Interviewer: The target is a FadR family transcriptional regulator from Enterobacteriaceae: MLIPEIKQERLYQKIANLIIKLINDNVFPPGSFLPPERELAKQLGVSRSSLREALIVLEISGWIIIQSGNGIIVSDNKHSPVDYTIEEILYVRDLVDSHCARLAALANNETIINKIELLHFRMENSIHENNVAEFYMLDKQFHLTISEASHNRVLLDMSRMLWEQRVNIPYAGLDKRSGDKNVLIKLNQQHKAIIEAIRAGNADNALQRALLHLKYVREIIGY

The starting nanobody, numbered sequentially along its chain, is: QVQLQESGGGLVQPGGSLRLSCAASGFDLELYVFGWFRQAPGKEREFVAASREVFDTANYADSVKGRFTISTDNAKNTVYLQMNSLNSGDTAVYYCAAALILPYDIDEPEDYKYWGQGTQVTVSS

Predicted complex (target, then binder):
């Protein structure tokens, strides 16, 4: 069975990738403010709603910091000369995410598991609404909440650090394939499989389903 | 090193069509707005059309809307201006120009840093 390739880059992805290019070319220096959202949309010749979708993805990917009511800052600590590779990040995610899922199943904390299930439901709704940026925002929260459910503060801190890394996590909506509705559906089916293992208290199954999920992530980005 | 070079100008009858080309050597098309401007004898340079290739969008002067179409060919690094239904008011030297993707005003010549040498379009019977 062939996974269909996305033929068209979505507008928010084009905007996000252009802004990344402008940041890398030092048009928007680290630590500086972007133009106000209204002005940036005018200068780029795009709608404010399309720009907003791109800005959400850029924040998730660690390129910018959106300060409600106080503007948008290019991330300074994410523009260091030493950037981790996608391979380095995913290798560590295999270790961290899988063991967080295992420990979450062992802990079997009903309150946190209910929170994880709610995030999965909200991701399902975002797929129906064709809201890719919202899906990946919730995806980040989903995995961080599983890390919280592990009840290991070091694993949680490691998971947060991995999710704060700039853009070497292309499934955050920047890759053309990561915006495909069929990809989102499959990702969220895998999320459900992880939840089921955690709720059942099946630690080995939770670990394996987390690893299978990350294997699919690699296939999406062509690793 | 970047360069803009226009071609395709010439003599055409009223109601006719002409296609101008602008070779945009050394430009990354995603980072620039490309514009066409024209200047008739004794007049100031006036905006005709501009495009942002990265978004596949275009803007036109009111006087040319519906008659002219700006487009790009990424494989050839070339910007085009298709001019249809030409009239005597379209007689001018046509210039290709480029501005960084964030112009303050897309139809203002001062926002464009790079300019070609121009190509003459003459509409006469």
């Amino acid at each position: 069975m062939l996974i269909p390739e996305i033929k068209q880059e979505r507008l928010y992805q084009k905007i996000a990738n252009l802004i990344i290019k402008l940041i890398n070319d030092n048009v928007f220096p680290p630590g500086s403010f972007l133009p106000p959202e209204r002005e940036l949309a005018k200068q780029l010749g795009v709608s404010r709603s399309s720009l907003r979708e791109a800005l959400i993805v850029l924040e998730i990917s660690g390129w910018i910091i959106i300060q409600s009511g106080n503007g948008i800052i290019v991330s300074d600590n994410k523009h260091s000369p030493v950037d981790y590779t996608i391979e380095e990040i995913l290798y560590v995610r295999d270790l961290v995410d899988s063991h967080c899922a295992r420990l979450a199943a062992l802990a079997n904390n009903e309150t946190i598991i209910n929170k994880i299930e709610l995030l999965h439901f909200r991701m399902e709704n975002s797929i129906h609404e064709n809201n890719v940026a919202e899906f990946y925002m919730l995806d980040k929260q989903f995995h961080l909440t599983i890390s919280e459910a592990s009840h290991n503060r070091v694993l949680l801190d490691m998971s947060r650090m991995l999710w704060e890394q700039r853009v070497n996590i292309p499934y955050a909506g920047l890759d053309k394939r990561s915006g495909d509705k069929n990809v989102l559906i499959k990702l969220n089916q895998q999320h459900k499989a992880i939840i089921e293992a955690i709720r059942a208290g099946n630690a080995d199954n939770a670990l394996q389903r987390a690893l299978l999920h990350l294997k699919y992530v690699r296939e999406i980005i062509g690793y | 090193q970047v360069q803009l070079q226009e071609s395709g100008g010439g003599l055409v009858q009223p109601g006719g069509s002409l296609r101008l080309s602008c070779a945009a050597s050394g430009f990354d098309l995603e980072l620039y707005v490309f514009g066409w401007f024209r200047q008739a004898p004794g007049k100031e340079r006036e905006f005709v059309a501009a495009s942002r290739e990265v978004f596949d969008t275009a803007n036109y002067a009111d006087s040319v809307k519906g008659r002219f179409t700006i487009s790009t060919d990424n494989a050839k690094n070339t910007v085009y201006l298709q001019m249809n239904s030409l009239n005597s008011g379209d007689t001018a030297v046509y210039y290709c120009a480029a501005a960084l993707i964030l112009p303050y005003d897309i139809d203002e010549p001062e926002d464009y840093k790079y300019w070609g040498q121009g190509t003459q379009v003459t509409v006469s019977s």

Designer: All structures and outcomes here come from prediction, not measurement.

Interviewer: The first variant changes binder residues L to M at position 31, R to A at 52 and F to P at 55. What happens?

Designer: The starting design, our first template, has no reliable pose, so the old contacts are unknown. The variant underperforms in silico. It also lacks a dependable pose, leaving no contacts to explain why.

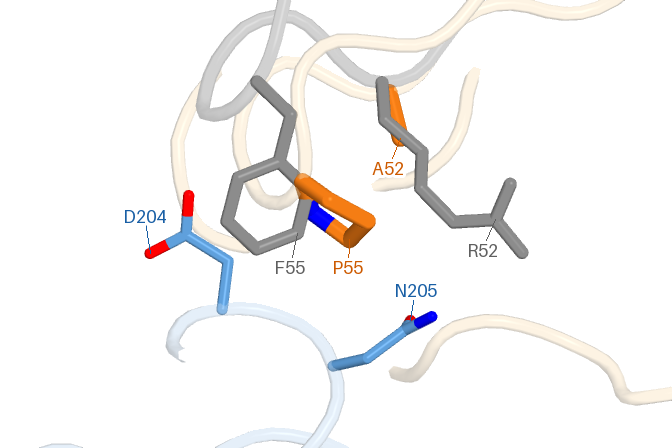
F to P at 55 and R to A at 52 near target D204 and N205, with the old binder overlaid on the new pose, old side chains gray, new ones orange and target residues blue. Each close-up shows one of several predicted models, with close polar atoms joined by dashes; the discussion ignores those that don't recur across predictions.

Interviewer: What about R to K at position 52 with L to P at 102?

Designer: Neither old residue, in CDR2 and CDR3 respectively, has assignable contacts. The predicted effect is negative. Placement remains uncertain, and so does the reason.

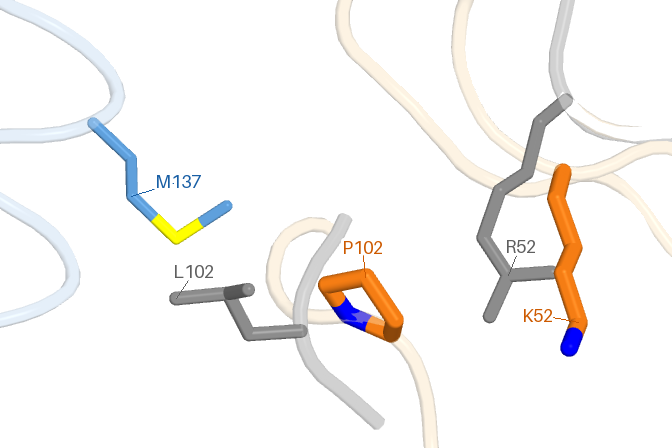
L to P at 102 and R to K at 52 near target M137, with the old binder overlaid on the new pose.

Interviewer: And E to P at position 53 with Y to E at 104?

Designer: Again these are CDR2 and CDR3 residues with unknown contacts. The pair is predicted to be beneficial and becomes the template. A pose emerges in which E104 grazes target K42 and Q43, while P53 makes no lasting contact. Proline may stiffen its loop, and glutamate may suit the nearby lysine, but their contributions cannot be separated.

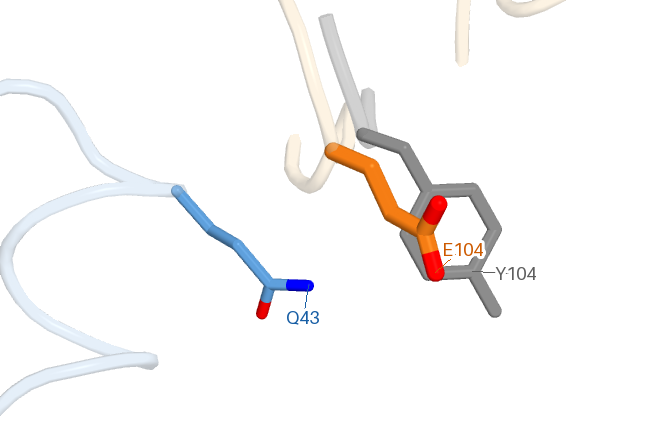
Y to E at 104 beside target Q43.

Interviewer: How does L to Y at position 31 with F to S at 55 fare?

Designer: L31, in CDR1, rests against target K21. F55 sits among target L11, K14, I15, L18, L44 and V46, a mostly hydrophobic patch. The variant is far less likely to bind, by the model, and loses its defined pose. Small, polar serine probably cannot cover that patch, though the tyrosine may contribute.

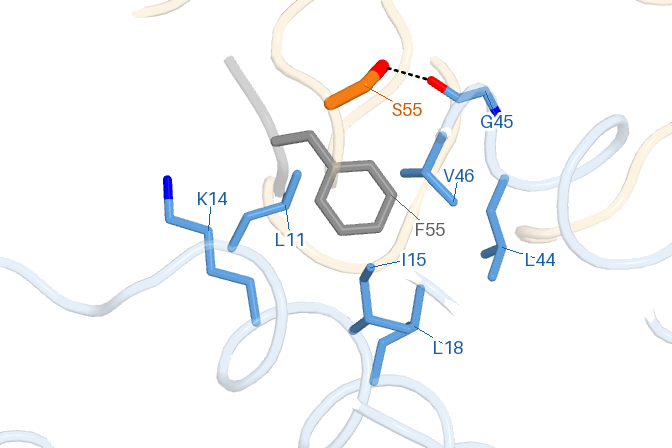
F to S at 55 among target L11, K14, I15, L18, L44 and V46.

Interviewer: What of D to G at position 28, F to Y at 55 and P to L at 103?

Designer: D28, in CDR1, forms a salt bridge with target K21, F55 covers the hydrophobic patch, and P103 brushes target Q43. The predicted effect is strongly negative, with no trustworthy pose. Glycine removes a charge pair, and tyrosine may bury a hydroxyl among nonpolar groups. Either could matter, as could freeing the loop at 103.

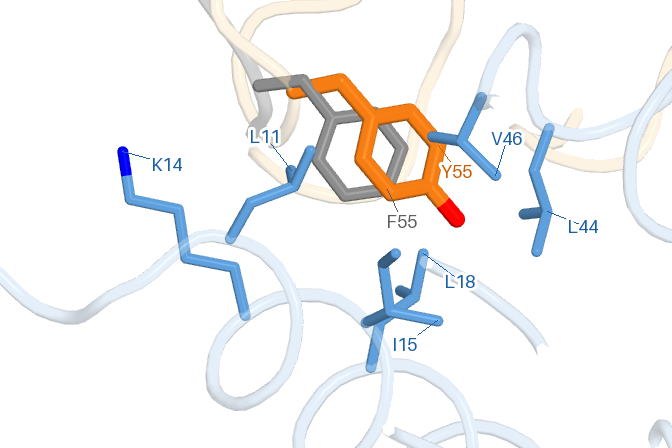
F to Y at 55, overlaid on the template's pose, among target L11, I15, L18, L44 and V46.

Interviewer: And I to K at position 101 with L to I at 102?

Designer: I101 lies against target L18 and L22, and L102 against target F28, Q43 and L44. This is predicted to be highly deleterious, and the binder can no longer be placed reliably. Burying a charge between leucines is a plausible cause, although the altered branching at 102 may also fit poorly.

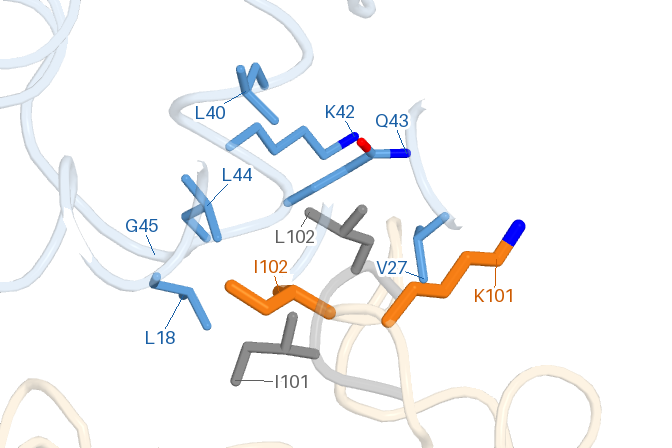
I to K at 101 and L to I at 102, overlaid on the template's pose, near target L18, V27, Q43 and L44.

Interviewer: What follows from L to F at position 31, R to H at 52 and F to I at 55?

Designer: L31 touches target K21, and F55 occupies its patch. R52 hydrogen bonds to the backbone of target Q43 and L44 and leans on L44 and G45. The variant underperforms badly in silico, without a settled pose. Histidine probably lacks arginine's reach toward that helix end, and isoleucine offers less surface than phenylalanine, but no replacement is isolated.

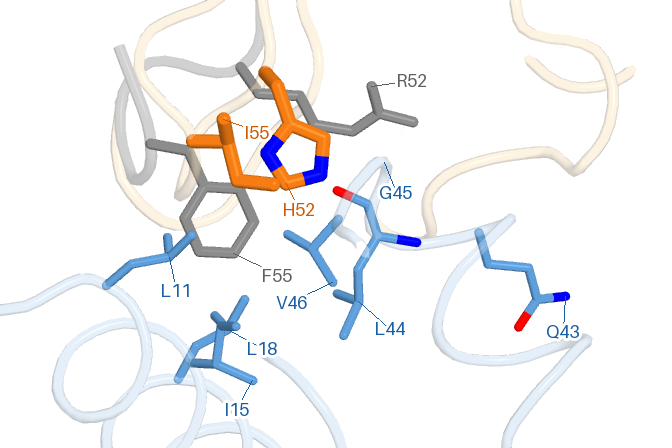
F to I at 55 and R to H at 52, overlaid on the template's pose, near target L11, I15, L18, Q43 and L44.

Interviewer: How about E to D at position 30, P to V at 103 and D to K at 111?

Designer: E30 forms a salt bridge with target K21, P103 skims target Q43, and D111 has no persistent partner. The predicted effect is positive, and all three enter the template. D30 only brushes target L18 and K21, and K111 has no steady contact, but V103 makes a backbone-to-backbone hydrogen bond with target Q43. Binder L102 and E104 also gain packing against target L22 and Q43, respectively. Valine has the backbone NH that proline lacks, which may help seat CDR3.

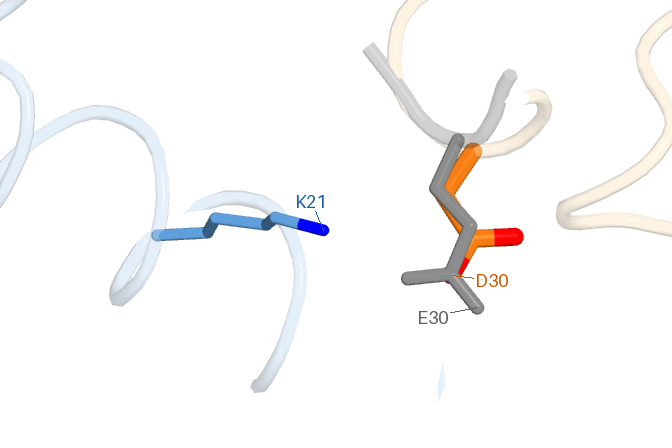
E to D at 30 beside target K21.

Interviewer: And A to V at position 99 with E to R at 108?

Designer: Neither CDR3 residue consistently touches the target. This variant outperforms the template in silico and replaces it. The new side chains make no steady contact either, yet L100 now meets target V27 and I101 reaches target L44. The effect may be indirect, through loop shape.

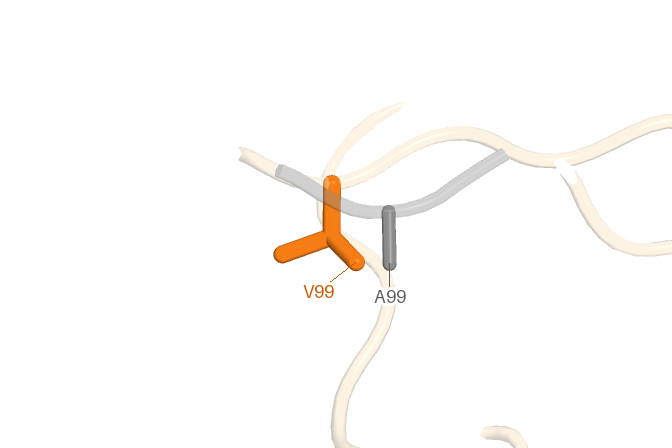
A to V at 99, with no target residue close enough to draw.

Interviewer: What about V to A at position 99 with E to F at 104?

Designer: V99 has no regular target partner, while E104 lies against target K42 and Q43. The variant is less likely to bind, by the model. F104 touches those residues plus target E39, but L100 loses target V27 and V103 loses its backbone hydrogen bond. Alanine may support the loop less well, or the aromatic ring may suit this polar surface poorly.

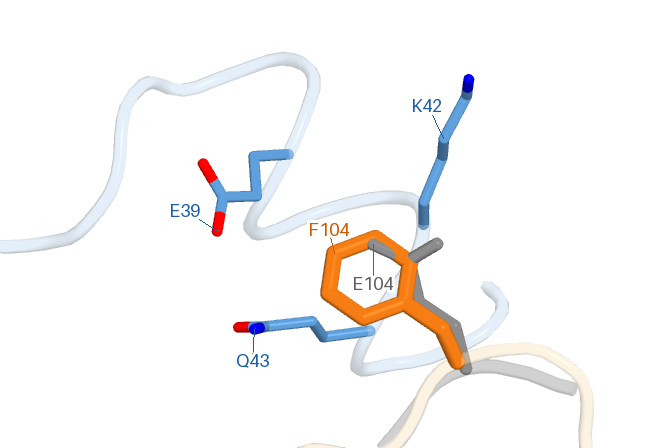
E to F at 104 beside target E39, K42 and Q43.

Interviewer: What does L to H at position 31 with I to L at 101 do?

Designer: L31 contacts target K21 and L22, and I101 nestles among target L18, L22 and L44. The pair is predicted to be strongly deleterious. No credible pose remains. Position 101 may need isoleucine's shape as well as its hydrophobicity, or histidine may fit badly at 31.

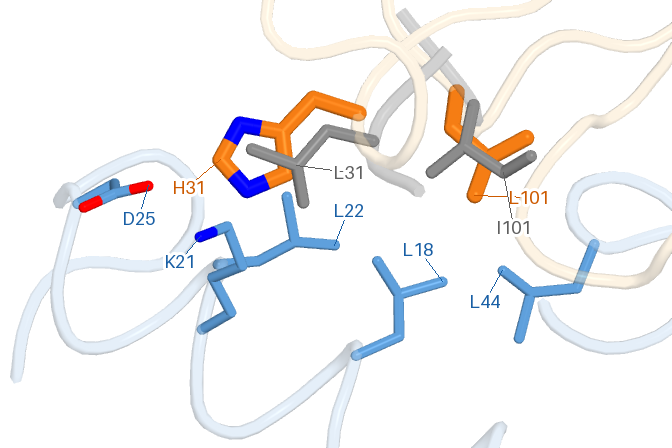
L to H at 31 and I to L at 101 near target L18, K21, L22, D25 and L44.

Interviewer: And E to R at position 104 with D to E at 105?

Designer: E104 rests on target K42 and Q43, and D105 has no stable contact. This is predicted to be about neutral, so the template stays. R104 keeps that packing and forms a salt bridge with target E39, but sits close to the positive K42. Attraction and repulsion may roughly cancel.

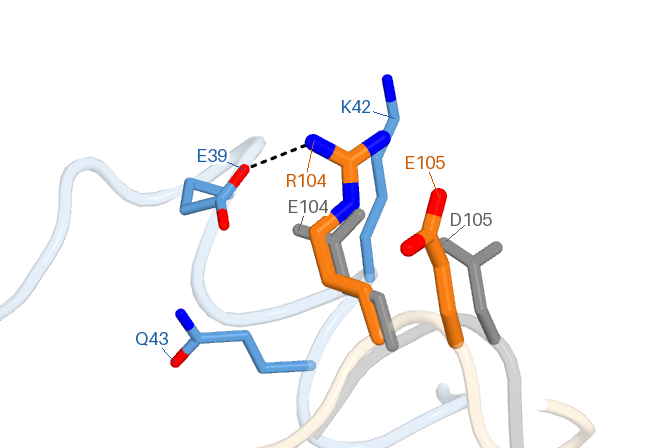
E to R at 104 and D to E at 105 near target E39, K42 and Q43.

Interviewer: How does L to K at position 31 with E to N at 104 fare?

Designer: L31 leans on target K21 and L22, and E104 on target K42 and Q43. The variant is more likely to bind, by the model, and becomes the template. K31 still touches target K21 and adds a salt bridge with D25. N104 hydrogen bonds to target E39 and rests on K42, although binder V103 loses its backbone hydrogen bond. Lysine seems to offer both a nonpolar stem and a matching charge, while neutral asparagine may suit a spot between opposite charges. Either could account for the gain.

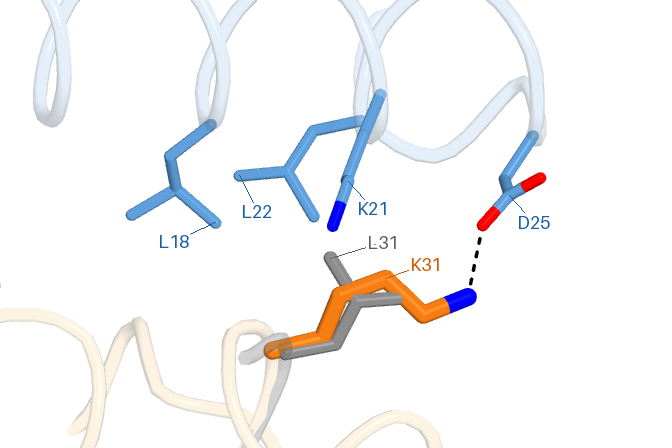
L to K at 31 near target L18, K21, L22 and D25.

Interviewer: What of K to L at position 31 with R to L at 52?

Designer: K31 pairs with target D25 and touches K21, while R52 bonds to the backbone of target Q43 and L44. The predicted effect is sharply negative. L31 returns to target K21 and L22 without the salt bridge, L52 merely grazes target L44, and N104 loses its packing on target K42. Since earlier templates tolerate L31, losing arginine's hydrogen bonds is probably the larger cost.

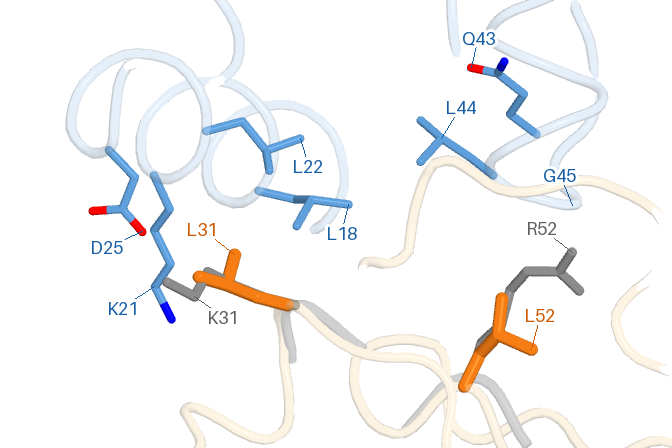
K to L at 31 and R to L at 52 near target K21, L22, D25, Q43 and L44.

Interviewer: And D to S at position 28, D to T at 30 and L to I at 100?

Designer: In this template both aspartates form salt bridges with target K21, and L100 touches target V27. The variant underperforms by a wide margin in silico and has no reliable pose. Removing both negative charges around K21 is a likely reason, though the change at 100 may add to it.

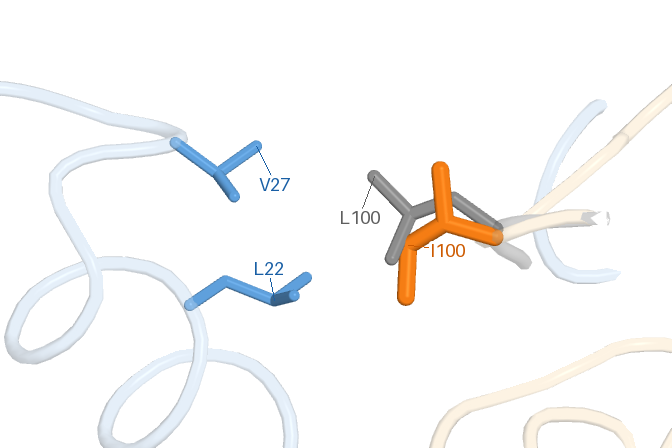
L to I at 100, overlaid on the template's pose, near target L22 and V27.

Interviewer: Which design is best overall?

Designer: The template carrying D30, K31, P53, V99, V103, N104, R108 and K111: QVQLQESGGGLVQPGGSLRLSCAASGFDLDKYVFGWFRQAPGKEREFVAASRPVFDTANYADSVKGRFTISTDNAKNTVYLQMNSLNSGDTAVYYCAAVLILVNDIDRPEKYKYWGQGTQVTVSS

It is far more likely to bind than the start, by the model, although confidence in its predicted interface is only moderate.

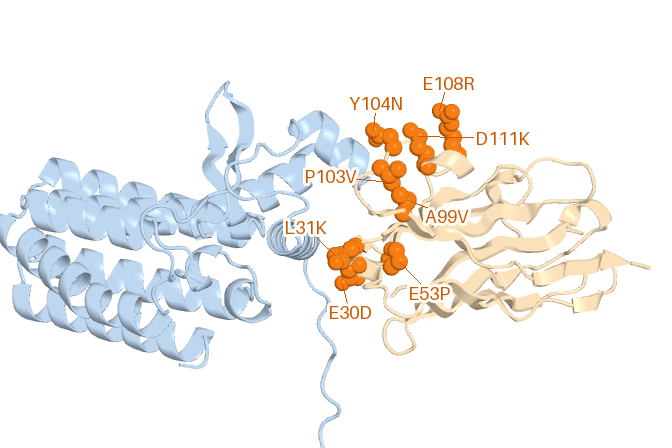
The whole final complex, with the target pale blue, the binder pale orange and side chains that differ from the start as orange spheres.

Interviewer: What does this target want from a binder?

Designer: The predictions favor a hydrophobic center: binder F55 on the patch around target I15, L18 and L44, with binder L100, I101 and L102 covering target L18, L22, V27, F28 and L44. Around it, they favor acidic residues at 28 and 30 for target K21, lysine at 31 for target D25, arginine at 52 for the target backbone at Q43 and L44, and a neutral polar residue at 104 between target E39 and K42.

They disfavor variants that put polar groups into the center, remove the aspartates or shorten R52. Even swaps between leucine and isoleucine at 100 to 102 deserve caution. Because replacements always come in groups here, each preference at a single position remains an inference.